# Mutating a minibinder against a Sedimenticola hemerythrin domain-containing protein

The target was a hemerythrin domain-containing protein from Sedimenticola.

Target sequence: MFNFFKRKAKSQPQPCAEITAPNTTIAYDSQLVAALKDDHQSLLMHYMKIEKKAKEQRFREVCSELAQFKYLFHQHIMTENVKLYVYLNRTISRDSDQCETVKAMRRDMRHIGKAVNQFIDRYNVWPWSTALEIDFITDLQEIGKALVERIKTEEEHLYPLYNPPVLEENL

Starting minibinder: VSPREMELLFLFDIAIRNSNPEYRSPRYPTLDDLSDPETLEAIFDVLAKQFGEDYAREFMREALSQ

Folding the sequences together gives this model.
Amino acid sequence: MFNFFKRKAKSQPQPCAEITAPNTTIAYDSQLVAALKDDHQSLLMHYMKIEKKAKEQRFREVCSELAQFKYLFHQHIMTENVKLYVYLNRTISRDSDQCETVKAMRRDMRHIGKAVNQFIDRYNVWPWSTALEIDFITDLQEIGKALVERIKTEEEHLYPLYNPPVLEENL
Amino acid sequence: VSPREMELLFLFDIAIRNSNPEYRSPRYPTLDDLSDPETLEAIFDVLAKQFGEDYAREFMREALSQ
Repeated sequence: MFNFFKRKAKSQPQPCAEITAPNTTIAYDSQLVAALKDDHQSLLMHYMKIEKKAKEQRFREVCSELAQFKYLFHQHIMTENVKLYVYLNRTISRDSDQCETVKAMRRDMRHIGKAVNQFIDRYNVWPWSTALEIDFITDLQEIGKALVERIKTEEEHLYPLYNPPVLEENL
Repeated sequence: VSPREMELLFLFDIAIRNSNPEYRSPRYPTLDDLSDPETLEAIFDVLAKQFGEDYAREFMREALSQ
């Protein structure tokens, strides 16, 4: 149980300096985007390690690395859906182009996430059949292309939408 | 099935996979799982432990409003 969670459960007032999404206790996290970008670097590093080992036909090690990749991928996706999208849903105007961008990104995330899970589940067996050994590199590279393109789109178009709420001016 | 229900099913699948260290191949969750109070409480507890209760509650509120 997190200590921060217990302090919030005591109903302590939020400090006046902390910025939240409108009508919520959802605080802006100035470190969130940096942490999400760090996740991307870790995922790409693990992807490249998996690809290298697969090309060397070290498939037992590939199975082990896939488990770590799966965990990192799932943690990253949960952080985006629980922290990033929750905040964006409360701060971006519903009739904006930015709202349509977020909707499209959420839909594509579910699609890519399901494809990654299906890929990992297919290879989450040991020992591999000859068919799995033959197919793995092609399947992996297809997933890798999708992940690289998704990561680029997130960093260029999605993450810049995460900002403190517009403060009311004293006019 | 609404886009928010599809998203909740996806995140529920992820939460189950990560919360069970001996898990190998869970069934993909169904809409019946989303209507089960004990299942929804389990999802909330996982999210709250990791992200804090405020984020977990707001996520669940948005997901269930669909």

All structures and binding effects described here were predicted by computation, and none was measured.

## Step 1: Leu11Val

Leu11Val, in the binder's first helix, was expected to make little difference to binding. Leucine rested against the target's Asn81, and the shorter valine still reached it, suggesting that this contact did not need leucine's full length. The starting design remained the parent, the design on which the next mutation was made.

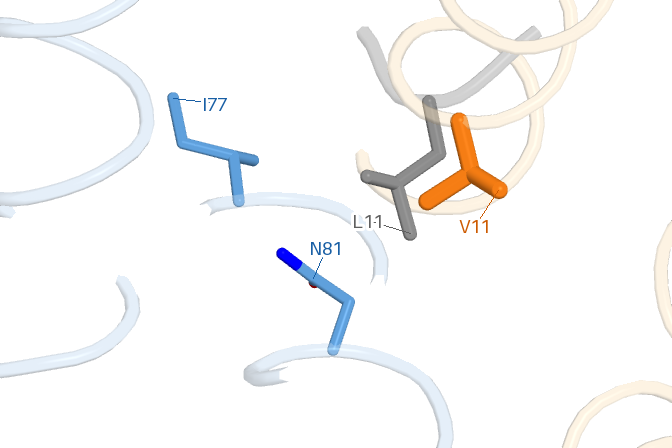
Leu11Val near the target's Ile77 and Asn81, with the old side chain in gray, the new one in orange and target residues in blue. The close-ups each come from a single predicted structure, whose polar contacts are dashed; only those that persist from model to model count as bonds in the text.

## Step 2: Glu7Asp

Glu7Asp, also in helix 1, was expected to help. Glutamate had formed a salt bridge with the target's Arg106 and leaned against Arg110. Aspartate, shorter by a methylene group, paired with both arginines, probably because it held the same negative charge in a better spot between them. This variant became the parent.

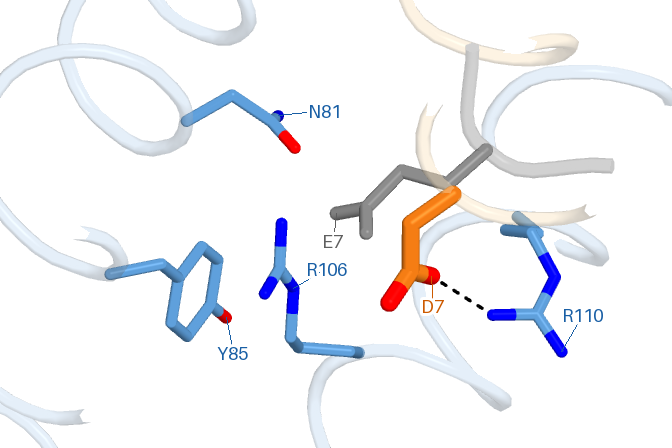
Glu7Asp with the target's Asn81, Tyr85, Arg106 and Arg110.

## Step 3: Tyr55Met

In helix 4, Tyr55Met was expected to hurt badly. Methionine kept tyrosine's contacts with the target's Ile26, Val82 and Lys83, but lost the hydrogen bond to the backbone of Ala27. The binder also shifted, loosening helix 1 from the target's His74, Met78 and Arg106. The rigid ring and its hydroxyl may have helped set the binder's orientation, and Tyr55 stayed.

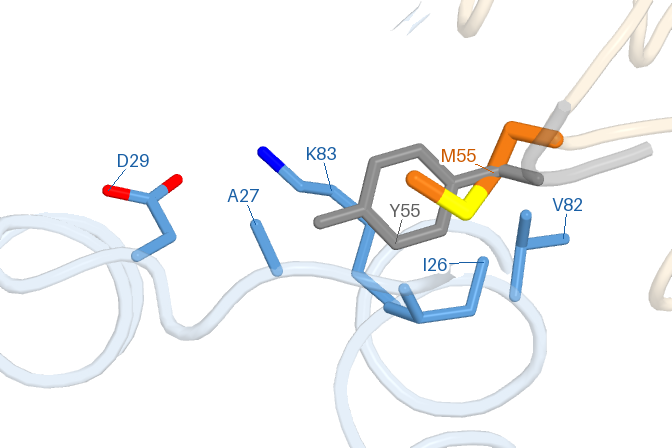
Tyr55Met among the target's Ile26, Ala27, Val82 and Lys83.

## Step 4: Asn20Val

The loop mutation Asn20Val left predicted binding about the same. Asparagine had no consistent partner, and valine only grazed the target's Lys70. Contacts appeared elsewhere, including a salt bridge from binder Glu41 to target Arg7, but brought no net benefit, so the parent was kept.

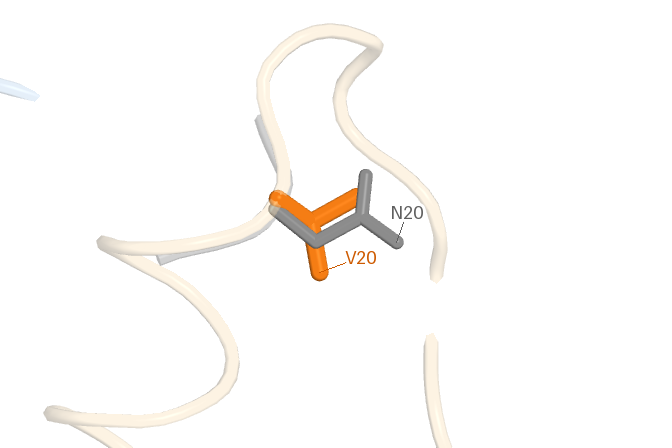
Asn20Val, with no target residue near enough to be drawn.

## Step 5: Tyr28Leu and Glu58Asp

Together, Tyr28Leu and Glu58Asp were expected to hurt. In a binder loop, Tyr28 had lain against the target's Lys114, a contact leucine did not hold. In helix 4, Asp58 gained a hydrogen bond to the target's Thr25 but gave up glutamate's salt bridge with Arg90. Binder Tyr55 also lost its bond to the target's Ala27. Either shortened side chain could have been responsible, and both were dropped.

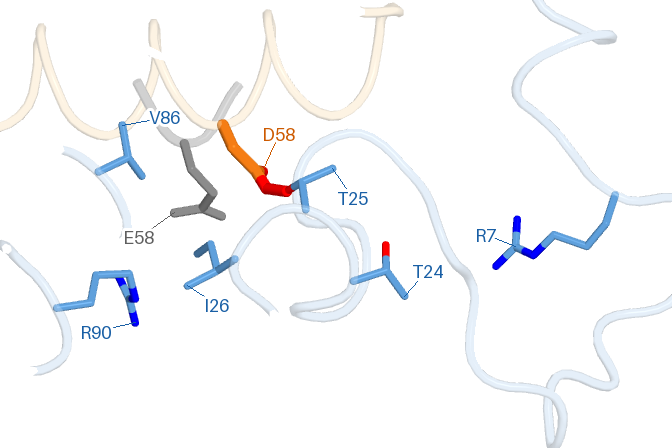
Glu58Asp beside the target's Thr25, Ile26, Val86 and Arg90.

## Step 6: Glu41Asp

No real change was expected from Glu41Asp in helix 3. Glutamate had touched the target's Asn3 and Phe4 and hydrogen-bonded to the Asn3 backbone, whereas aspartate merely brushed Phe4. That bond to the target's N-terminal loop seemed to be worth little. The mutation was not kept.

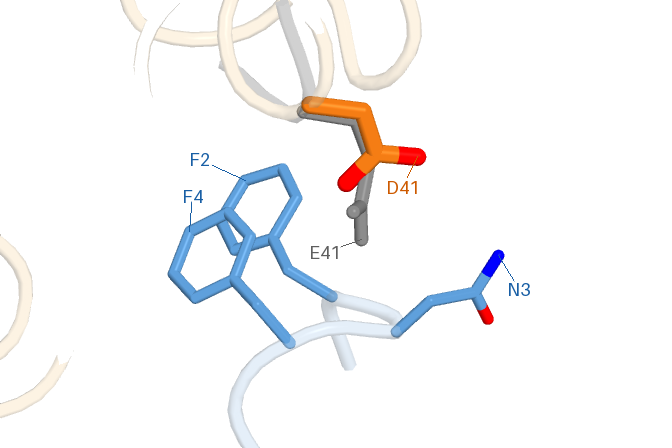
Glu41Asp next to the target's Phe2, Asn3 and Phe4.

## Step 7: Pro3Tyr and Leu40Ile

Combining Pro3Tyr in helix 1 with Leu40Ile in helix 3 was expected to hurt. Tyrosine, like proline, scarcely reached the target's Arg110, while isoleucine kept leucine's contact with the target's Phe2 and added Phe4. Binder Arg17 came close to target Lys70, a possible source of repulsion, but the contacts did not clearly explain the loss. Neither mutation went forward.

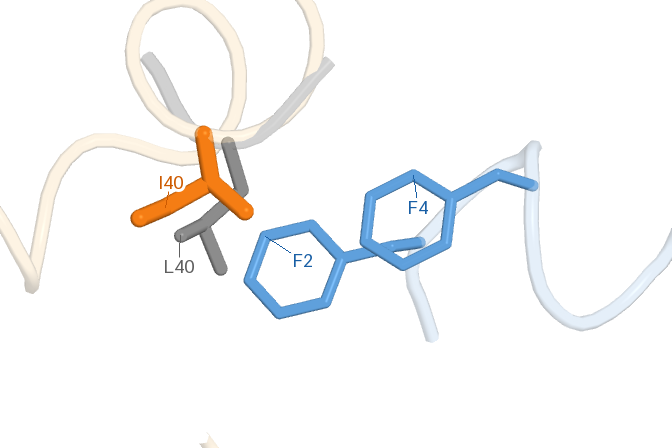
Leu40Ile with the target's Phe2 and Phe4.

## Step 8: Phe10Tyr and Gln50Thr

Phe10Tyr with Gln50Thr was expected to hurt a great deal. In helix 1, Phe10 had nestled among the target's Ile77, Met109, Arg110 and Gly113. Tyrosine lost Ile77 and Met109, perhaps because its hydroxyl was poorly suited to that greasy patch. In helix 3, the shorter Thr50 lost glutamine's hydrogen bond to the target's Gln75, and elsewhere binder Asp7 parted from target Arg106. The two mutations' effects could not be separated, and both were discarded.

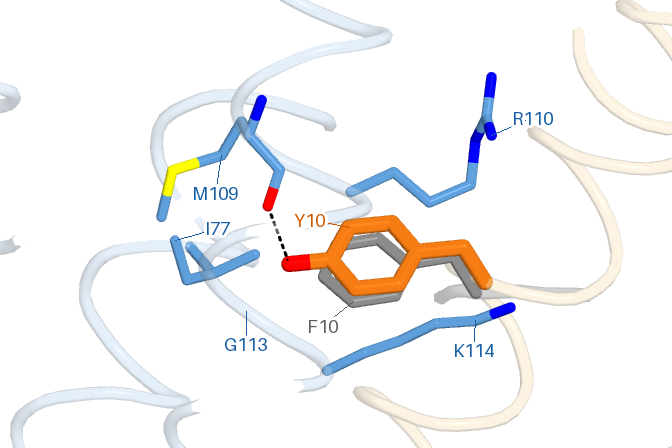
Phe10Tyr among the target's Ile77, Met109, Arg110 and Gly113.

## Step 9: Arg61Glu

Reversing a charge in helix 4 with Arg61Glu was expected to hurt. Arginine had lain against the target's Phe5, while glutamate met Arg7 instead. Helix 3 also lost contacts with the target's Phe2, Asn3 and Phe4. Arginine's long chain and flat, positive tip suit aromatic neighbours, so it may have helped hold this loop in place. The parent retained it.

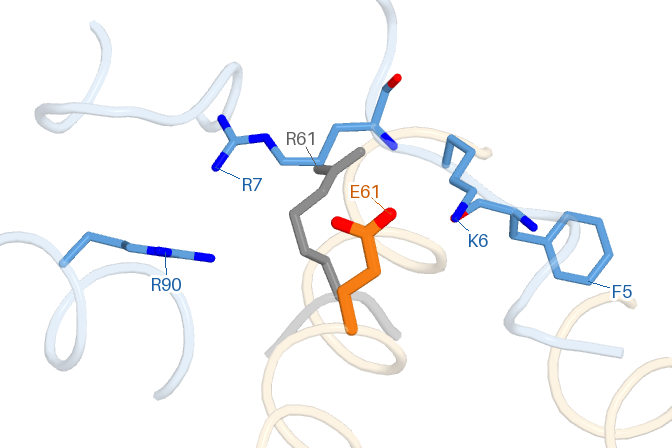
Arg61Glu near the target's Phe5, Lys6, Arg7 and Arg90.

## Step 10: Glu62Arg

Glu62Arg, at the next position, was expected to hurt severely. Glutamate had hydrogen-bonded to the target's Asn89 and formed a salt bridge with Arg106. The variant could not be placed reliably on the target, so its contacts were unknown. Repulsion from the target's Arg90 and Arg106 was a plausible cause, and the mutation was rejected.

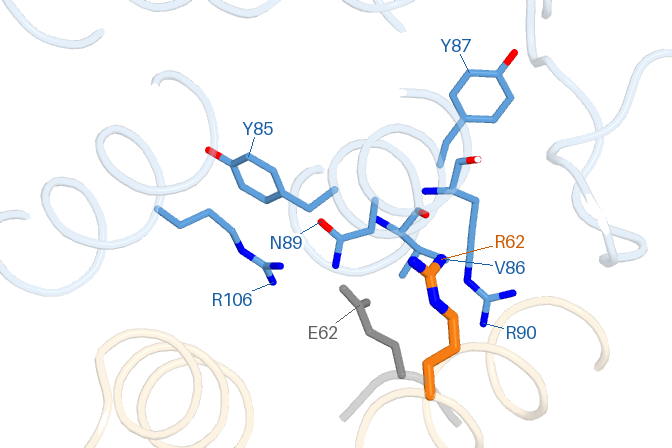
Glu62Arg laid onto the parent's pose, with the target's Asn89, Arg90 and Arg106.

## Step 11: Arg24Pro and Arg57Glu

The pair Arg24Pro and Arg57Glu was expected neither to help nor to hurt. In the loop, proline gave up a faint contact with the target's Asn124. In helix 4, glutamate removed a like-charge encounter with the target's Arg7, but lost arginine's contact with Phe5 and its hydrogen bond to the Phe4 backbone. Binder Asp7 also lost target Arg106, while binder Asn18 gained a bond to target Gln75. Gains and losses may have cancelled, and the parent stood.

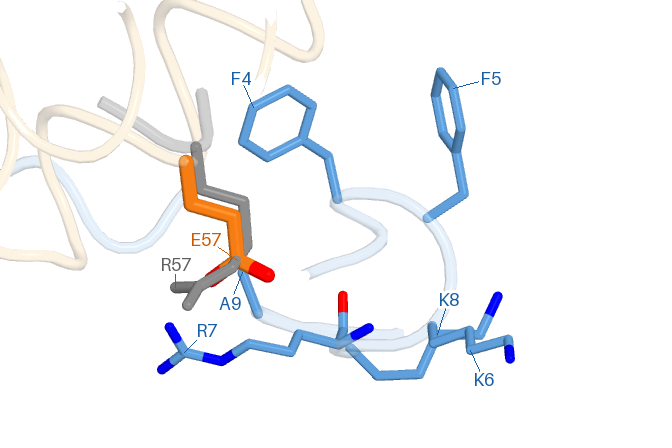
Arg57Glu alongside the target's Phe4, Phe5 and Arg7.

## Step 12: Phe10Lys and Asp54Tyr

Making Phe10Lys and Asp54Tyr at once was expected to hurt greatly, and no trustworthy arrangement of the complex emerged. Asp54, in helix 4, had only skimmed the target's Thr25 and Ile26, whereas Phe10 had sat against its hydrophobic Ile77 and Met109. Putting a charge on that patch seemed the likelier problem, although the bulky Tyr54 could not be ruled out. Both were left behind.

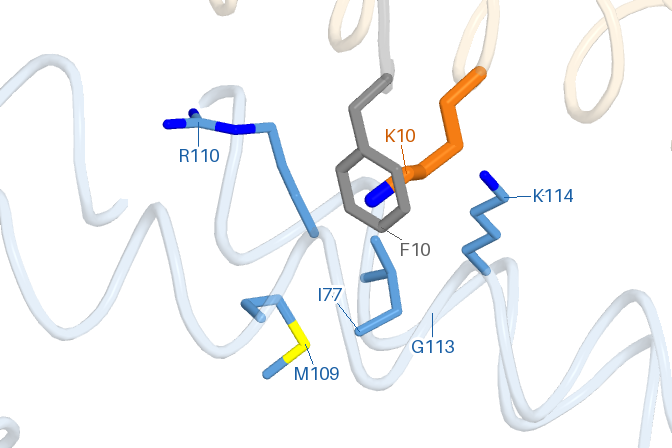
Phe10Lys with the target's Ile77, Met109, Arg110 and Lys114.

## Step 13: Pro3Glu and Leu11Thr

Two mutations in helix 1, Pro3Glu and Leu11Thr, were jointly expected to help. Where proline had hardly met the target's Arg110, glutamate formed salt bridges with both Arg107 and Arg110. Threonine lost leucine's contact with the target's Met78 but stayed against Asn81 and added a hydrogen bond to it. Each new side chain matched its partners chemically, so the gain could have come from either or both. They joined Asp7 in the new parent.

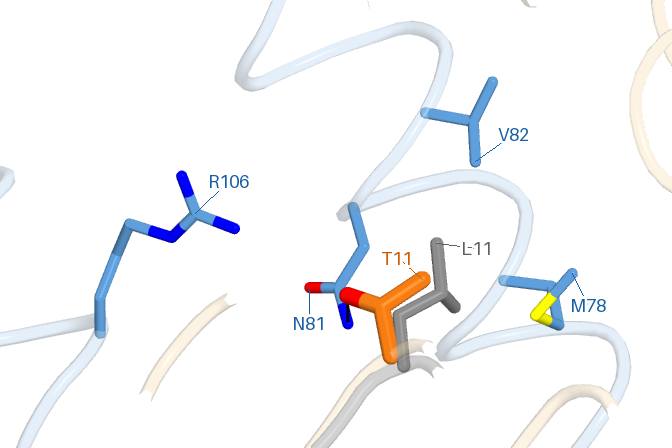
Leu11Thr near the target's Met78, Asn81, Val82 and Arg106.

## Step 14: Glu58Asp

On its own, Glu58Asp was expected to be roughly neutral. Aspartate stayed against the target's Ile26, traded Val86 for Thr24 and hydrogen-bonded to the Ile26 backbone. This cast suspicion on Tyr28Leu in step 5, though only tentatively, since Glu58 in the present parent had no salt bridge with target Arg90 to lose. Glutamate was retained.

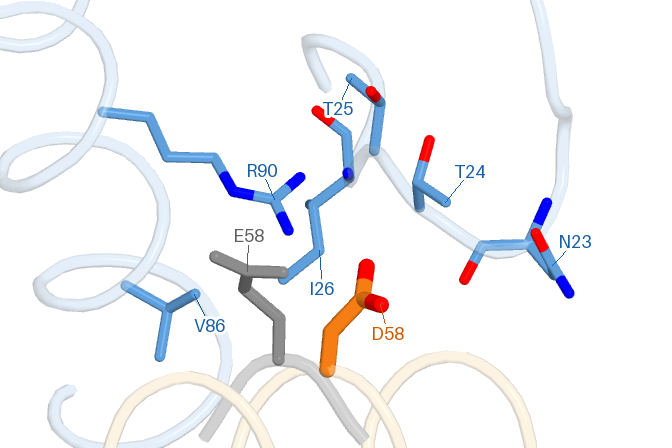
Glu58Asp with the target's Thr24, Thr25, Ile26 and Val86.

## Step 15: Phe59Ser

Phe59Ser, in helix 4, was expected to hurt. The ring had pressed against the target's Val86, while serine made only glancing contact with Val86 and Asn81. The binder shifted, and its Leu47 came away from the target's Val82. A small polar residue apparently could not replace the hydrophobic bulk here, so Phe59 stayed.

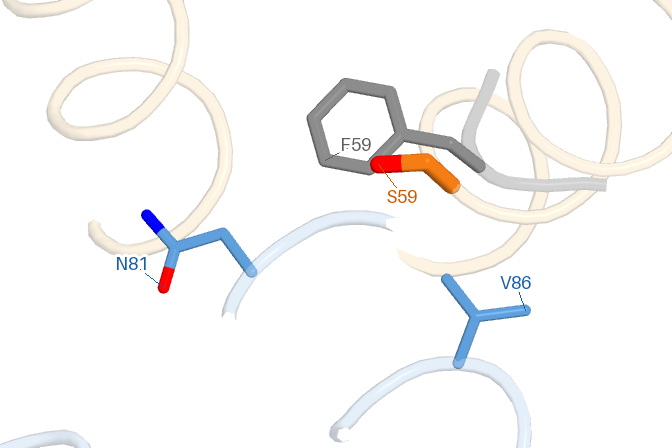
Phe59Ser near the target's Asn81 and Val86, with the old binder laid onto the new pose.

## Step 16: Ile14Leu

Predicted binding hardly moved with Ile14Leu in helix 1. Both isomers touched the target's His74, Ile77 and Met78, which suggested that the exact branching of this hydrophobic side chain mattered little. The parent kept isoleucine.

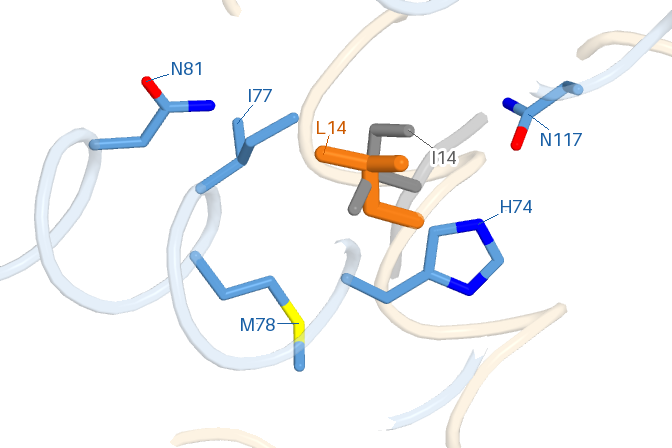
Ile14Leu among the target's His74, Ile77 and Met78.

## Step 17: Phe51Trp

Enlarging a ring in helix 3 with Phe51Trp was expected to hurt. Tryptophan met the same target residues as phenylalanine: Met78, Thr79, Val82 and Lys83. However, binder Leu47 lost the target's Val82, and binder Asn18 exchanged the target's His74 and Gln75 for Met78. The larger ring may have disturbed the surrounding fit, and it was not adopted.

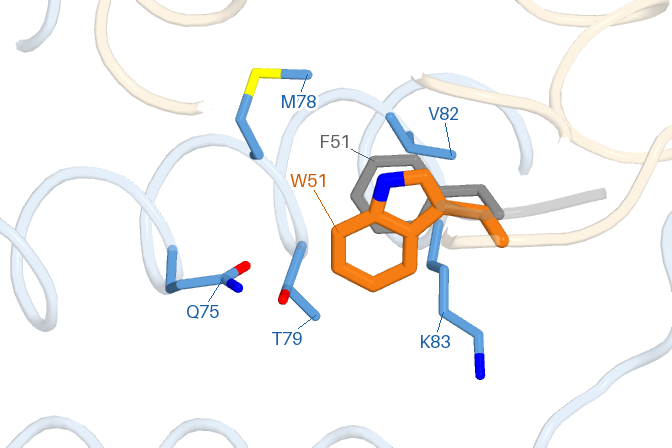
Phe51Trp beside the target's Met78, Thr79, Val82 and Lys83.

## Step 18: Ser25Asn and Glu62Ser

Ser25Asn plus Glu62Ser was expected to leave binding much as it was. In the loop, asparagine touched the target's Asp121 just as serine had. In helix 4, Ser62 lost glutamate's hydrogen bond to the target's Asn89. Unless Asn25 compensated, glutamate was dispensable in this parent, hinting that the damage in step 10 owed more to the arrival of arginine. Neither mutation was kept.

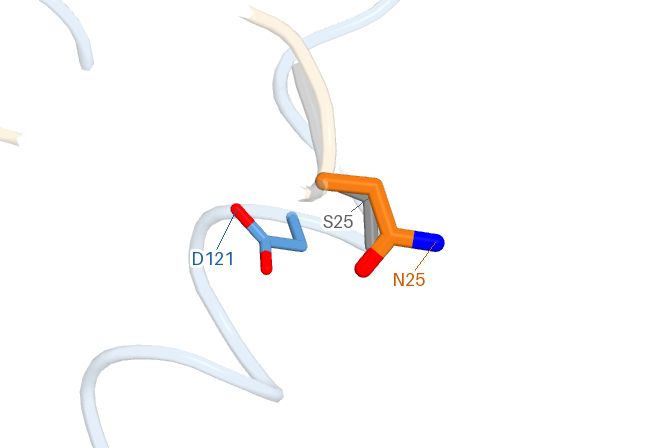
Ser25Asn next to the target's Asp121.

## Step 19: Asn18His

Asn18His, in helix 1, was expected to help. Asparagine had touched the target's His74 and hydrogen-bonded to Gln75. Histidine gave up that bond but settled against the target's Tyr71, His74, Gln75 and Met78. Its flat ring probably covered this partly aromatic surface better, outweighing both the lost bond and a lost contact between binder Ala15 and target Met78. The mutation was carried forward.

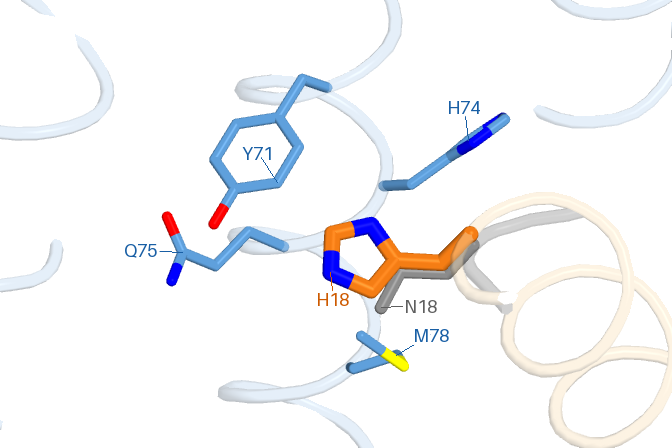
Asn18His among the target's Tyr71, His74, Gln75 and Met78.

## The final design: Pro3Glu, Glu7Asp, Leu11Thr and Asn18His

The best design was the one from step 19, with four mutations, all in helix 1. It was predicted to bind far better than the starting design, and its interface was modelled with confidence.

Final sequence: VSEREMDLLFTFDIAIRHSNPEYRSPRYPTLDDLSDPETLEAIFDVLAKQFGEDYAREFMREALSQ

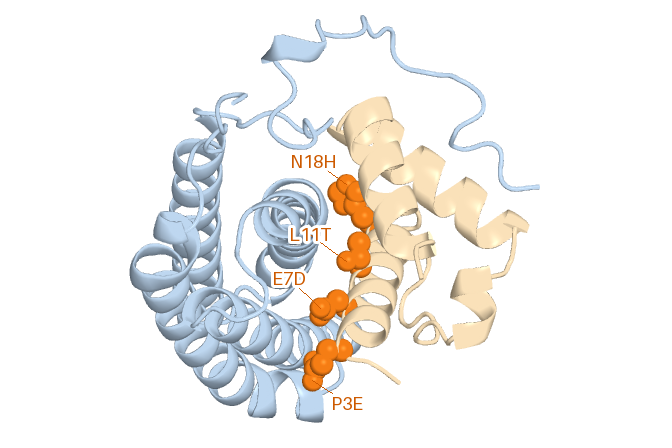
The whole final complex, with the target in pale blue, the binder in pale orange and the side chains that differ from the start as orange spheres.

## What this target wants from a binder

Along helix 1, the predictions favored acidic residues facing the target's Arg106, Arg107 and Arg110. Aspartate did better than glutamate at binder position 7, and Glu3 was favored in combination with Thr11, which hydrogen-bonded to the target's Asn81. Further along, the preferred binder residues were phenylalanine at 10 against the target's Ile77 and Met109, isoleucine or leucine at 14, and histidine at 18 against the target's Tyr71 and His74.

In helices 3 and 4, the predictions favored aromatic side chains around the target's Val82, Lys83 and Val86. Phenylalanine beat tryptophan at binder position 51, tyrosine far outdid methionine at 55, and phenylalanine beat serine at 59. At position 61, beside the target's Phe5, arginine was preferred to glutamate. Binder positions 20 and 41 tolerated the substitutions tried, as did 58 when changed alone.

The changes to avoid, by these predictions, were removing the rings at binder positions 55 and 59, enlarging the ring at 51, and reversing the charge at 61 or especially 62. Polar or charged replacements for Phe10 also looked risky, although both were tried only alongside another mutation.